# Interface variants of a minibinder against a Myxococcia pyridoxamine 5'-phosphate oxidase family protein

Target sequence: MRLAANTDSGFPVILSLWFLEEDGQLLAAVHRDARIANRLKTDPRCAFEIAPNEAPYRGVRGQAVASMTPEGASALLERLLDRYLGSGDSSLGRFLLARAEEELVVRLRPVRIASWDYGVRMKDALKR

Starting binder, 63 residues: QEIILTPQMLEFFKEFHENFLKPKVSPERAKRYEELLEQGLDGVLQIAAENTQFAVLARYLFN

In silico complex, binder last:
Amino acid sequence: MRLAANTDSGFPVILSLWFLEEDGQLLAAVHRDARIANRLKTDPRCAFEIAPNEAPYRGVRGQAVASMTPEGASALLERLLDRYLGSGDSSLGRFLLARAEEELVVRLRPVRIASWDYGVRMKDALKR
Amino acid sequence: QEIILTPQMLEFFKEFHENFLKPKVSPERAKRYEELLEQGLDGVLQIAAENTQFAVLARYLFN
Repeated sequence: MRLAANTDSGFPVILSLWFLEEDGQLLAAVHRDARIANRLKTDPRCAFEIAPNEAPYRGVRGQAVASMTPEGASALLERLLDRYLGSGDSSLGRFLLARAEEELVVRLRPVRIASWDYGVRMKDALKR
Repeated sequence: QEIILTPQMLEFFKEFHENFLKPKVSPERAKRYEELLEQGLDGVLQIAAENTQFAVLARYLFN
């Protein structure tokens, strides 16, 4: 997931996050001292995009309001590592889990969502 | 302010490339990423600029 957050300069910044969807909300983990955590505390309004960099080109984009809590950060990080690394049973997975106490759960509540899917158009083009 | 690439972090980036990225990218891109990883911090940052999953890992490791 790509997240656009507001800055004091009036220019937004973009960063990439591992994420999960739960009950129509997006969950990510960030370090409590990360710049993004401070930016979302200052202004919780953000934009997001979930799309692959390669074909088929499809995705979801929108605007959200962020909230953050240390509660459940370890459990969320375990779920993220399972999704993105296959398990927490690697040297890397264990290293990241050992740092889970320093993480915040970032919960994005979408206020506007749009979707696109160019994959159907690409499949039709390839058939021809 | 300053990003420091430790030997342990570099090994974690290599582990992620070998086990996660390499199976999912072209052979040419996989080889290019191996070459970039040998360049240290500049190579890591260049991979992160073009690969979303690597950028996320870099964020976790560098805080």

The target site includes a strand running from Leu15 to Trp18, a helical surface bearing Tyr84, Leu85, Leu92 and Phe95, and a polar loop carrying Asn53 and Glu54. The binder meets it mainly through helices 1 and 4.

All structures and binding outcomes here are a model's predictions, not measurements. Each candidate is built on and compared with the template, the best design so far.

## The central strand and helical surface

Candidate 1 carries Q8W/V56L/R59M. In the starting binder, Gln8 touches target Phe95, Val56 covers Ser16, Leu17 and Trp18, and Arg59 rests on Leu15 while hydrogen-bonding to the Ser16 backbone. The candidate comes out behind in the prediction. The model cannot place it reliably; crowding at binder position 56 is one possible cause.

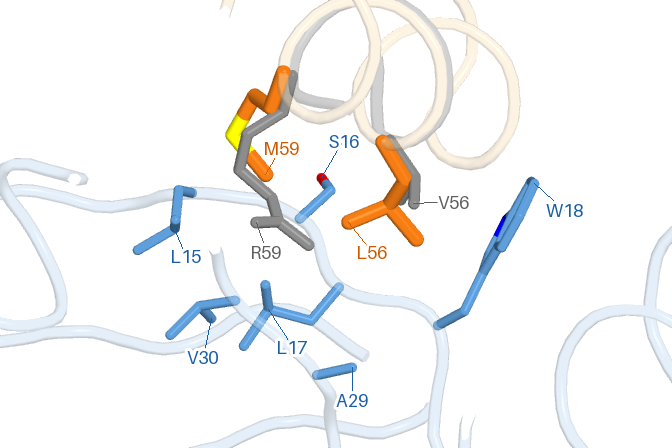
V56L/R59M overlaid on the template's pose near target Leu15 to Trp18, with old side chains gray, new ones orange and target residues blue. Only one of the repeated predictions is pictured each time, with dashes for its possible hydrogen bonds; the description keeps to bonds found in a majority of the models.

Candidate 2, F12Y/L61V, alters Phe12, which lies against target Ser91, Leu92 and Phe95, and Leu61, which also meets Phe95. It scores about level with the template and is not kept. Tyrosine preserves the ring's contacts, while valine only grazes Phe95 and Arg99, a loss apparently tolerated in this pairing.

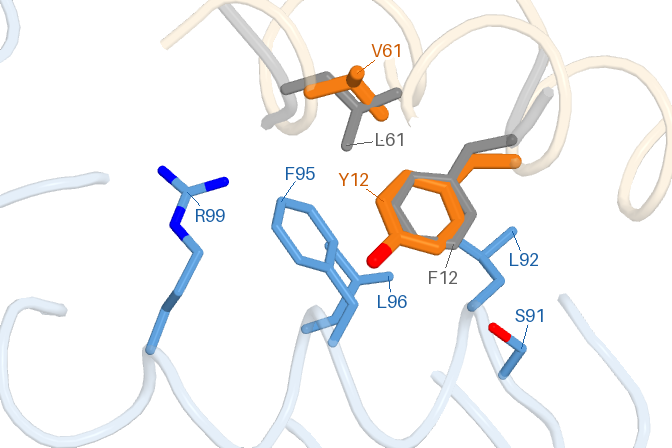
F12Y/L61V beside target Ser91, Leu92, Phe95 and Arg99.

In candidate 3, R29N/A55G/R59L replaces Arg29, salt-bridged to target Glu54, Ala55, which skims Ser16, and Arg59 on the strand. The prediction hardly moves, and the template stays. No dependable bound structure emerges, so contacts cannot explain the tie.

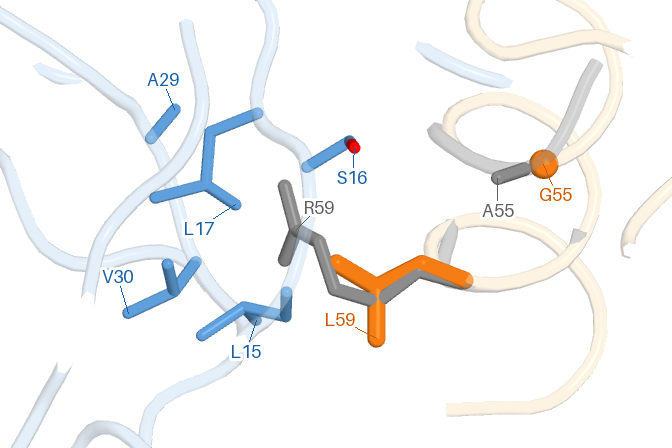
A55G/R59L near target Leu15, Ser16 and Leu17.

Candidate 4 introduces F20L/N63D, where Phe20 contacts target Tyr84 and Asn63 touches His31 and hydrogen-bonds to Arg99. By the model, it is about as likely to bind as the template, which is retained. Leu20 meets target Leu85, Asp63 meets Ala34, and binder Glu15 loses its bond to the Leu92 backbone. The new contacts may offset those lost.

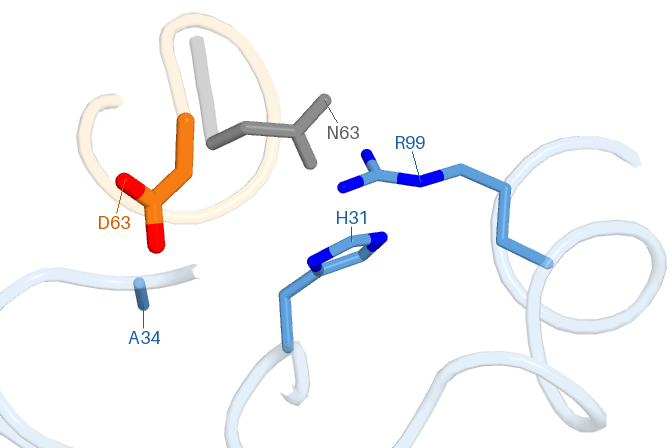
N63D with target His31, Ala34 and Arg99.

Candidate 5 combines F16P/Q53A/V56R. Binder Phe16 nestles against target Trp18, Leu85 and Leu92, Gln53 bonds to Trp18 and touches Tyr84, and Val56 faces the strand. The result scores below the template, and its placement is uncertain. Proline may disrupt helix 1 and arginine may crowd the strand, but neither is tested alone.

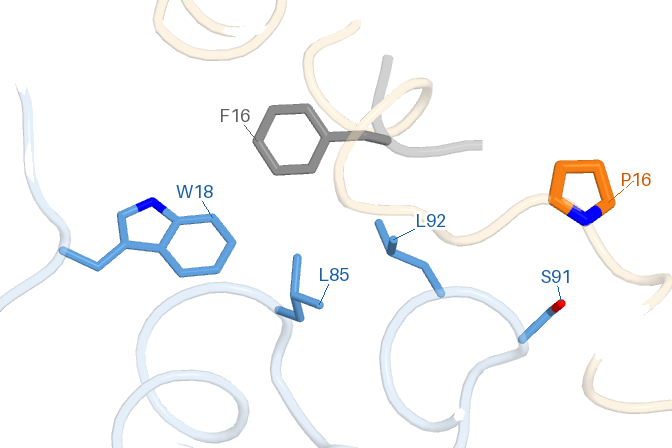
F16P overlaid on the template's pose, with target Trp18, Leu85 and Leu92.

Candidate 6, F12I/L61E, replaces Phe12 and Leu61, both neighbors of target Phe95. The model rates it less likely to bind and finds no settled arrangement. Removing a ring and adding a charge plausibly suits this nonpolar patch poorly.

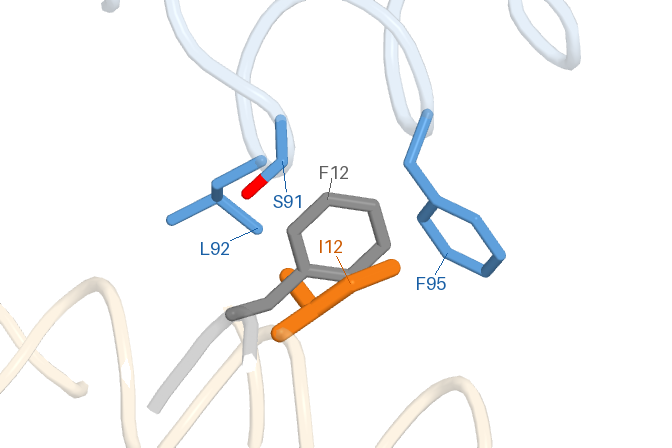
F12I near target Ser91, Leu92 and Phe95.

With E15L/V56Y, candidate 7 changes Glu15, hydrogen-bonded to the target's Leu92 backbone, and the strand-facing Val56. It falls behind in the prediction, with no reliable bound geometry. Leucine's side chain cannot make that bond, and tyrosine may be too bulky for the strand.

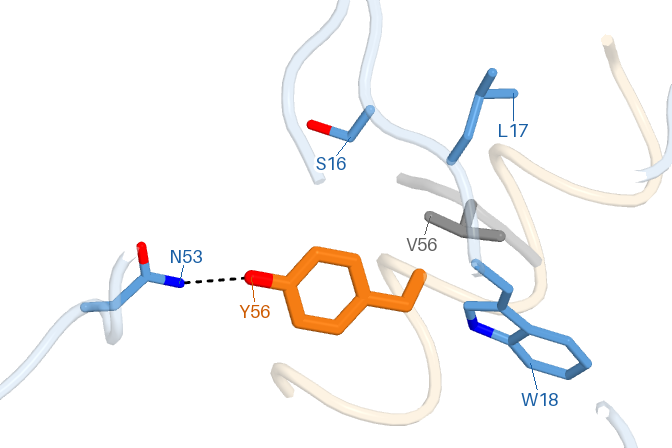
V56Y with target Ser16, Leu17, Trp18 and Asn53.

## Around target Trp18 and Phe95

Candidate 8 carries Q53E/Y60K. Binder Gln53 contacts target Trp18 and Tyr84, while Tyr60 lies against Trp18 and Leu96 and hydrogen-bonds to the Ala29 backbone and, through its own backbone, to Arg99. The pair comes out far ahead in the prediction and enters the template.

Binder Glu53 keeps the Tyr84 contact, bonds to Trp18 through its backbone and adds a hydrogen bond to target Asn53, as does the backbone of binder Thr52. Lys60 still touches target Trp18 and Leu96, and binder Phe16 trades Leu92 for Tyr84. Firmer anchoring at the polar loop may contribute, although the two changes are not separated here.

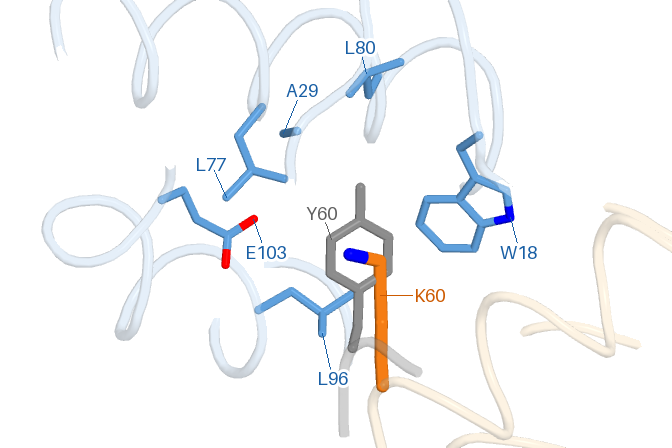
Y60K among target Trp18, Ala29, Leu96 and Glu103.

Candidate 9 makes the single change R59N, removing the arginine that touches target Leu15 and bonds to the Ser16 backbone. It scores below the new template. Asn59 holds no lasting contact, probably because it is too short to engage the strand.

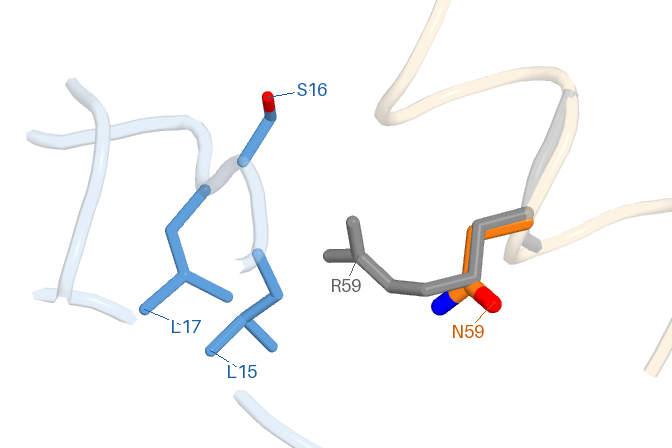
R59N beside target Leu15, Ser16 and Leu17.

In candidate 10, E53A trims the glutamate that contacts target Trp18, Asn53 and Tyr84. Binding becomes less likely, by the model. Alanine retains the Trp18 and Tyr84 contacts but loses the bond to Asn53, suggesting that the carboxylate itself contributes.

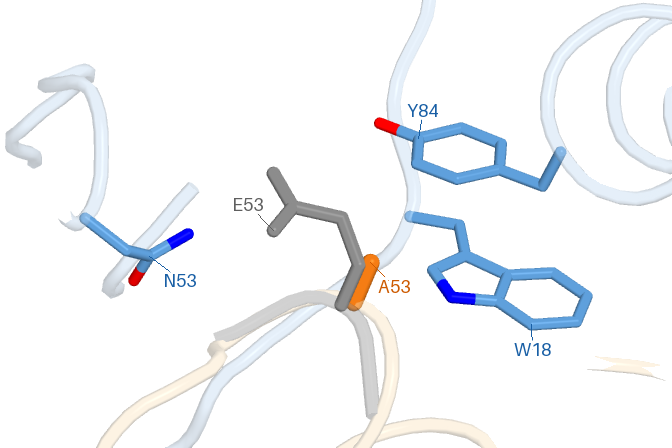
E53A with target Trp18, Asn53 and Tyr84.

Candidate 11, L61T, replaces the leucine resting on target Phe95. The prediction puts it behind the template. Threonine only brushes that ring, and binder Glu15 loses its bond to Leu92. Since similarly sized valine is tolerated in candidate 2, polarity may matter more than length.

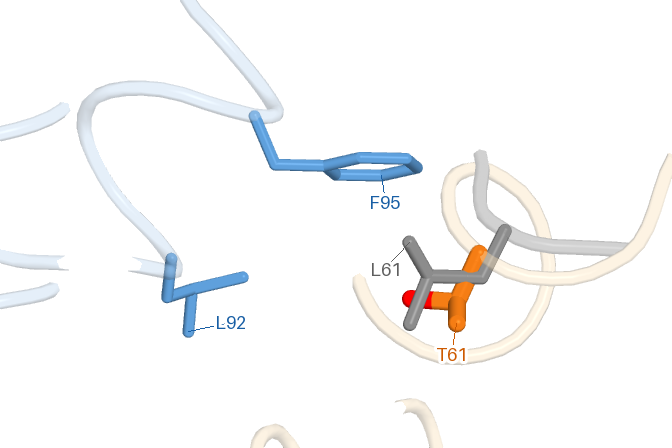
L61T near target Leu92 and Phe95.

Candidate 12 carries Q8A/F12Y/K60L. Binder Gln8 now only grazes target Phe95, Phe12 covers Ser91, Leu92 and Phe95, and Lys60 lies along Trp18 and Leu96. This combination scores below the template. Ala8 makes no consistent contact, Tyr12 keeps the ring's partners, and Leu60 scarcely reaches those of lysine. Looser packing at position 60 is a plausible, though unisolated, cause.

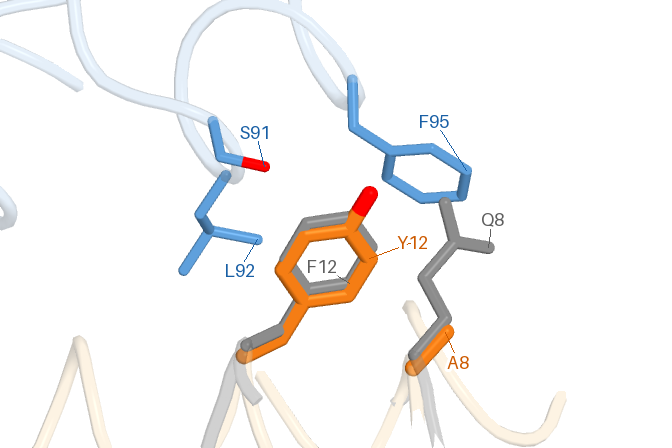
Q8A/F12Y beside target Ser91, Leu92 and Phe95.

## The strand face and polar rim

Candidate 13, V56A, shortens the side chain facing target Ser16, Leu17 and Trp18. It scores above the template and replaces it. Alanine keeps the same partners, while binder Thr52 gains contact with target Met1 and Lys60 bonds to the Ala29 backbone. A small residue probably lets helix 4 settle closer, consistent with the poorer predictions for every candidate with a larger one here.

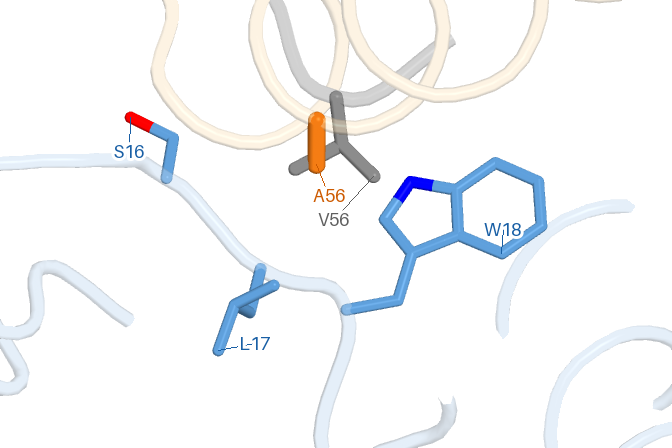
V56A against target Ser16, Leu17 and Trp18.

Candidate 14 introduces F20N/R29K/R59N, where the old residues contact target Tyr84, Glu54 and Leu15, respectively. The model finds it more likely to bind, and all three changes carry forward.

Asn20 hydrogen-bonds to the target backbone at Tyr84 and Leu85 and touches Leu85, Lys29 preserves the salt bridge, and Asn59 merely skims the strand. Binder Phe16 regains target Leu92 and Lys60 regains Trp18, though Glu15 and Thr52 shed some contacts. Because R59N alone scores lower on an earlier template, the bonds from Asn20 are a plausible but unproven source of the gain.

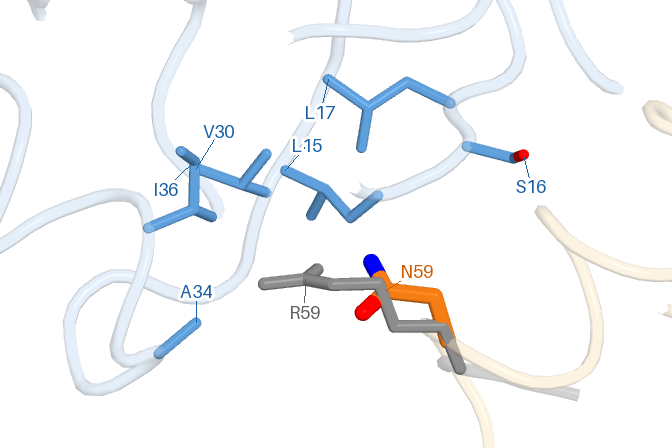
R59N near target Leu15, Ser16, Leu17 and Val30.

In candidate 15, T52E/E53P/K60H replaces Thr52 and Glu53, both bonded to target Asn53, and Lys60, which now contacts Trp18 and Ala29 and forms a salt bridge with Glu103. It comes out behind in the prediction. Glu52 gains a salt bridge to target Arg2, but the bonds to Asn53 disappear, His60 makes only a hydrogen bond to Glu103, and binder Lys29 parts from Glu54. These losses seem to outweigh the new charge pair.

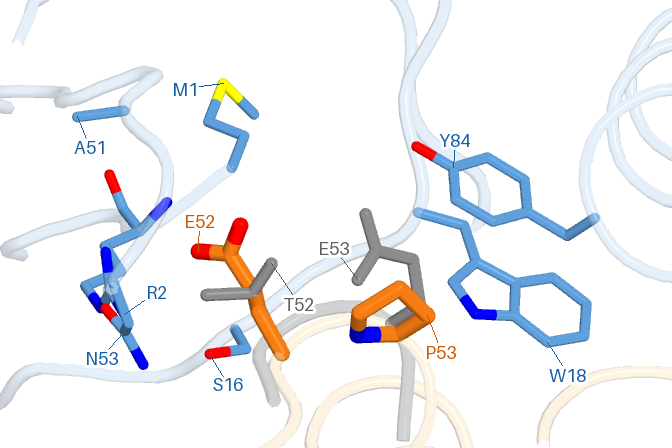
T52E/E53P with target Arg2, Trp18, Asn53 and Tyr84.

Candidate 16, E15N/N59L, changes Glu15, which touches target Ser91 and bonds to the Leu92 backbone, and Asn59 at the strand's edge. Its score falls below the template's. Asn15 only grazes target Asp89, and Leu59 remains marginal. Binder Asn19 and Asn20 find polar partners around target Asp89, but Asn20 gives up its bonds to Tyr84 and Leu85, and Phe16 leaves Leu92. Glu15 may therefore help position helix 1.

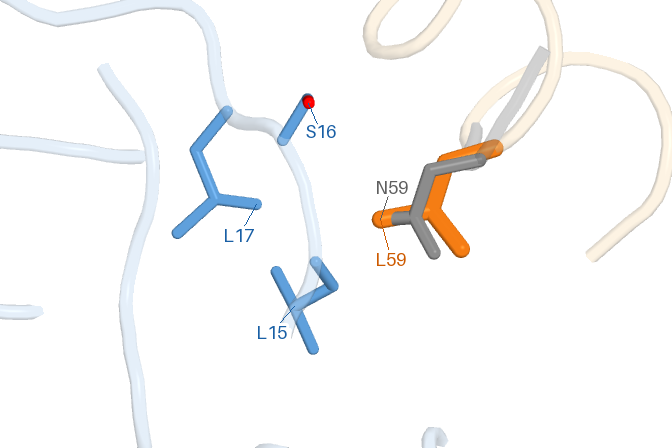
N59L beside target Leu15, Ser16 and Leu17.

Candidate 17 applies F12I/E53F to Phe12, on target Ser91, Leu92 and Phe95, and Glu53, beside Trp18, Asn53 and Tyr84. It lands far behind in the prediction. Ile12 loses target Ser91, and Phe53 loses the bond to Asn53. Binder Glu15 shifts its bond from Leu92 to Ser91, and Lys60 slips off Trp18. Disturbing both helices at once may explain the size of the drop.

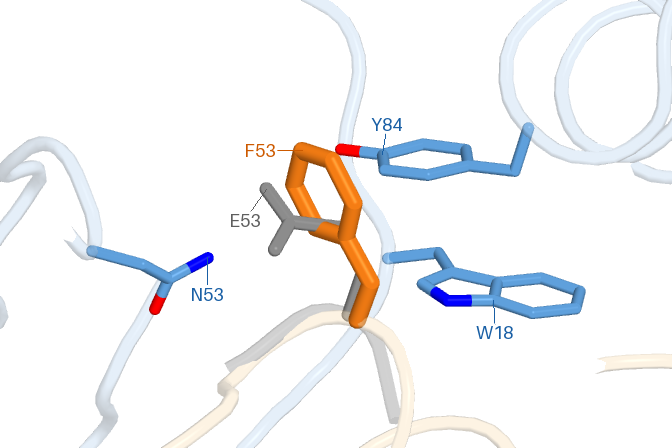
E53F among target Trp18, Asn53 and Tyr84.

## The whole interface

Candidate 14 is the best design overall, carrying F20N/R29K/Q53E/V56A/R59N/Y60K. It scores far above the starting binder, and its interface is predicted with confidence.

Final binder: QEIILTPQMLEFFKEFHENNLKPKVSPEKAKRYEELLEQGLDGVLQIAAENTEFAALANKLFN

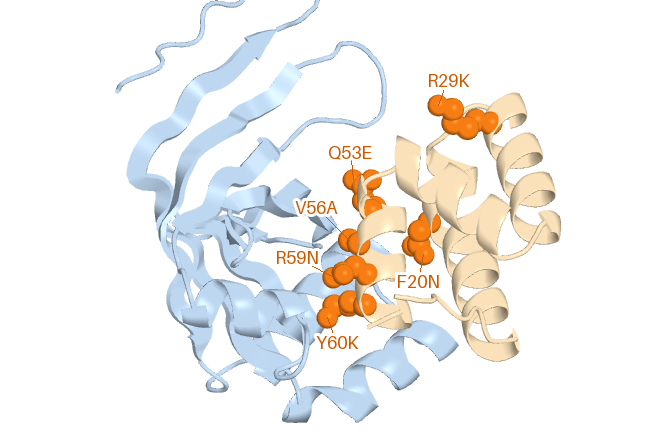
The final complex, with the target pale blue, the binder pale orange and side chains that differ from the start as orange spheres.

Against the target's Trp18, Leu85, Leu92 and Phe95, the predictions favor a nonpolar binder face: aromatic rings at positions 12 and 16 and aliphatic residues at 57 and 61, although Leu57 is never varied. Around that face they favor polar anchors, with binder Glu15 and Asn20 bonding to the target backbone, Thr52 and Glu53 engaging target Asn53, and a positive residue at 29 facing Glu54.

Along the strand, the model prefers a small residue at binder position 56 and, in the combinations tried, lysine at 60, whose long chain lies on target Trp18 while its amine reaches Ala29 and Glu103. The predictions argue against bulk at 56, polar or charged residues at 61, and nonpolar replacements for Glu53.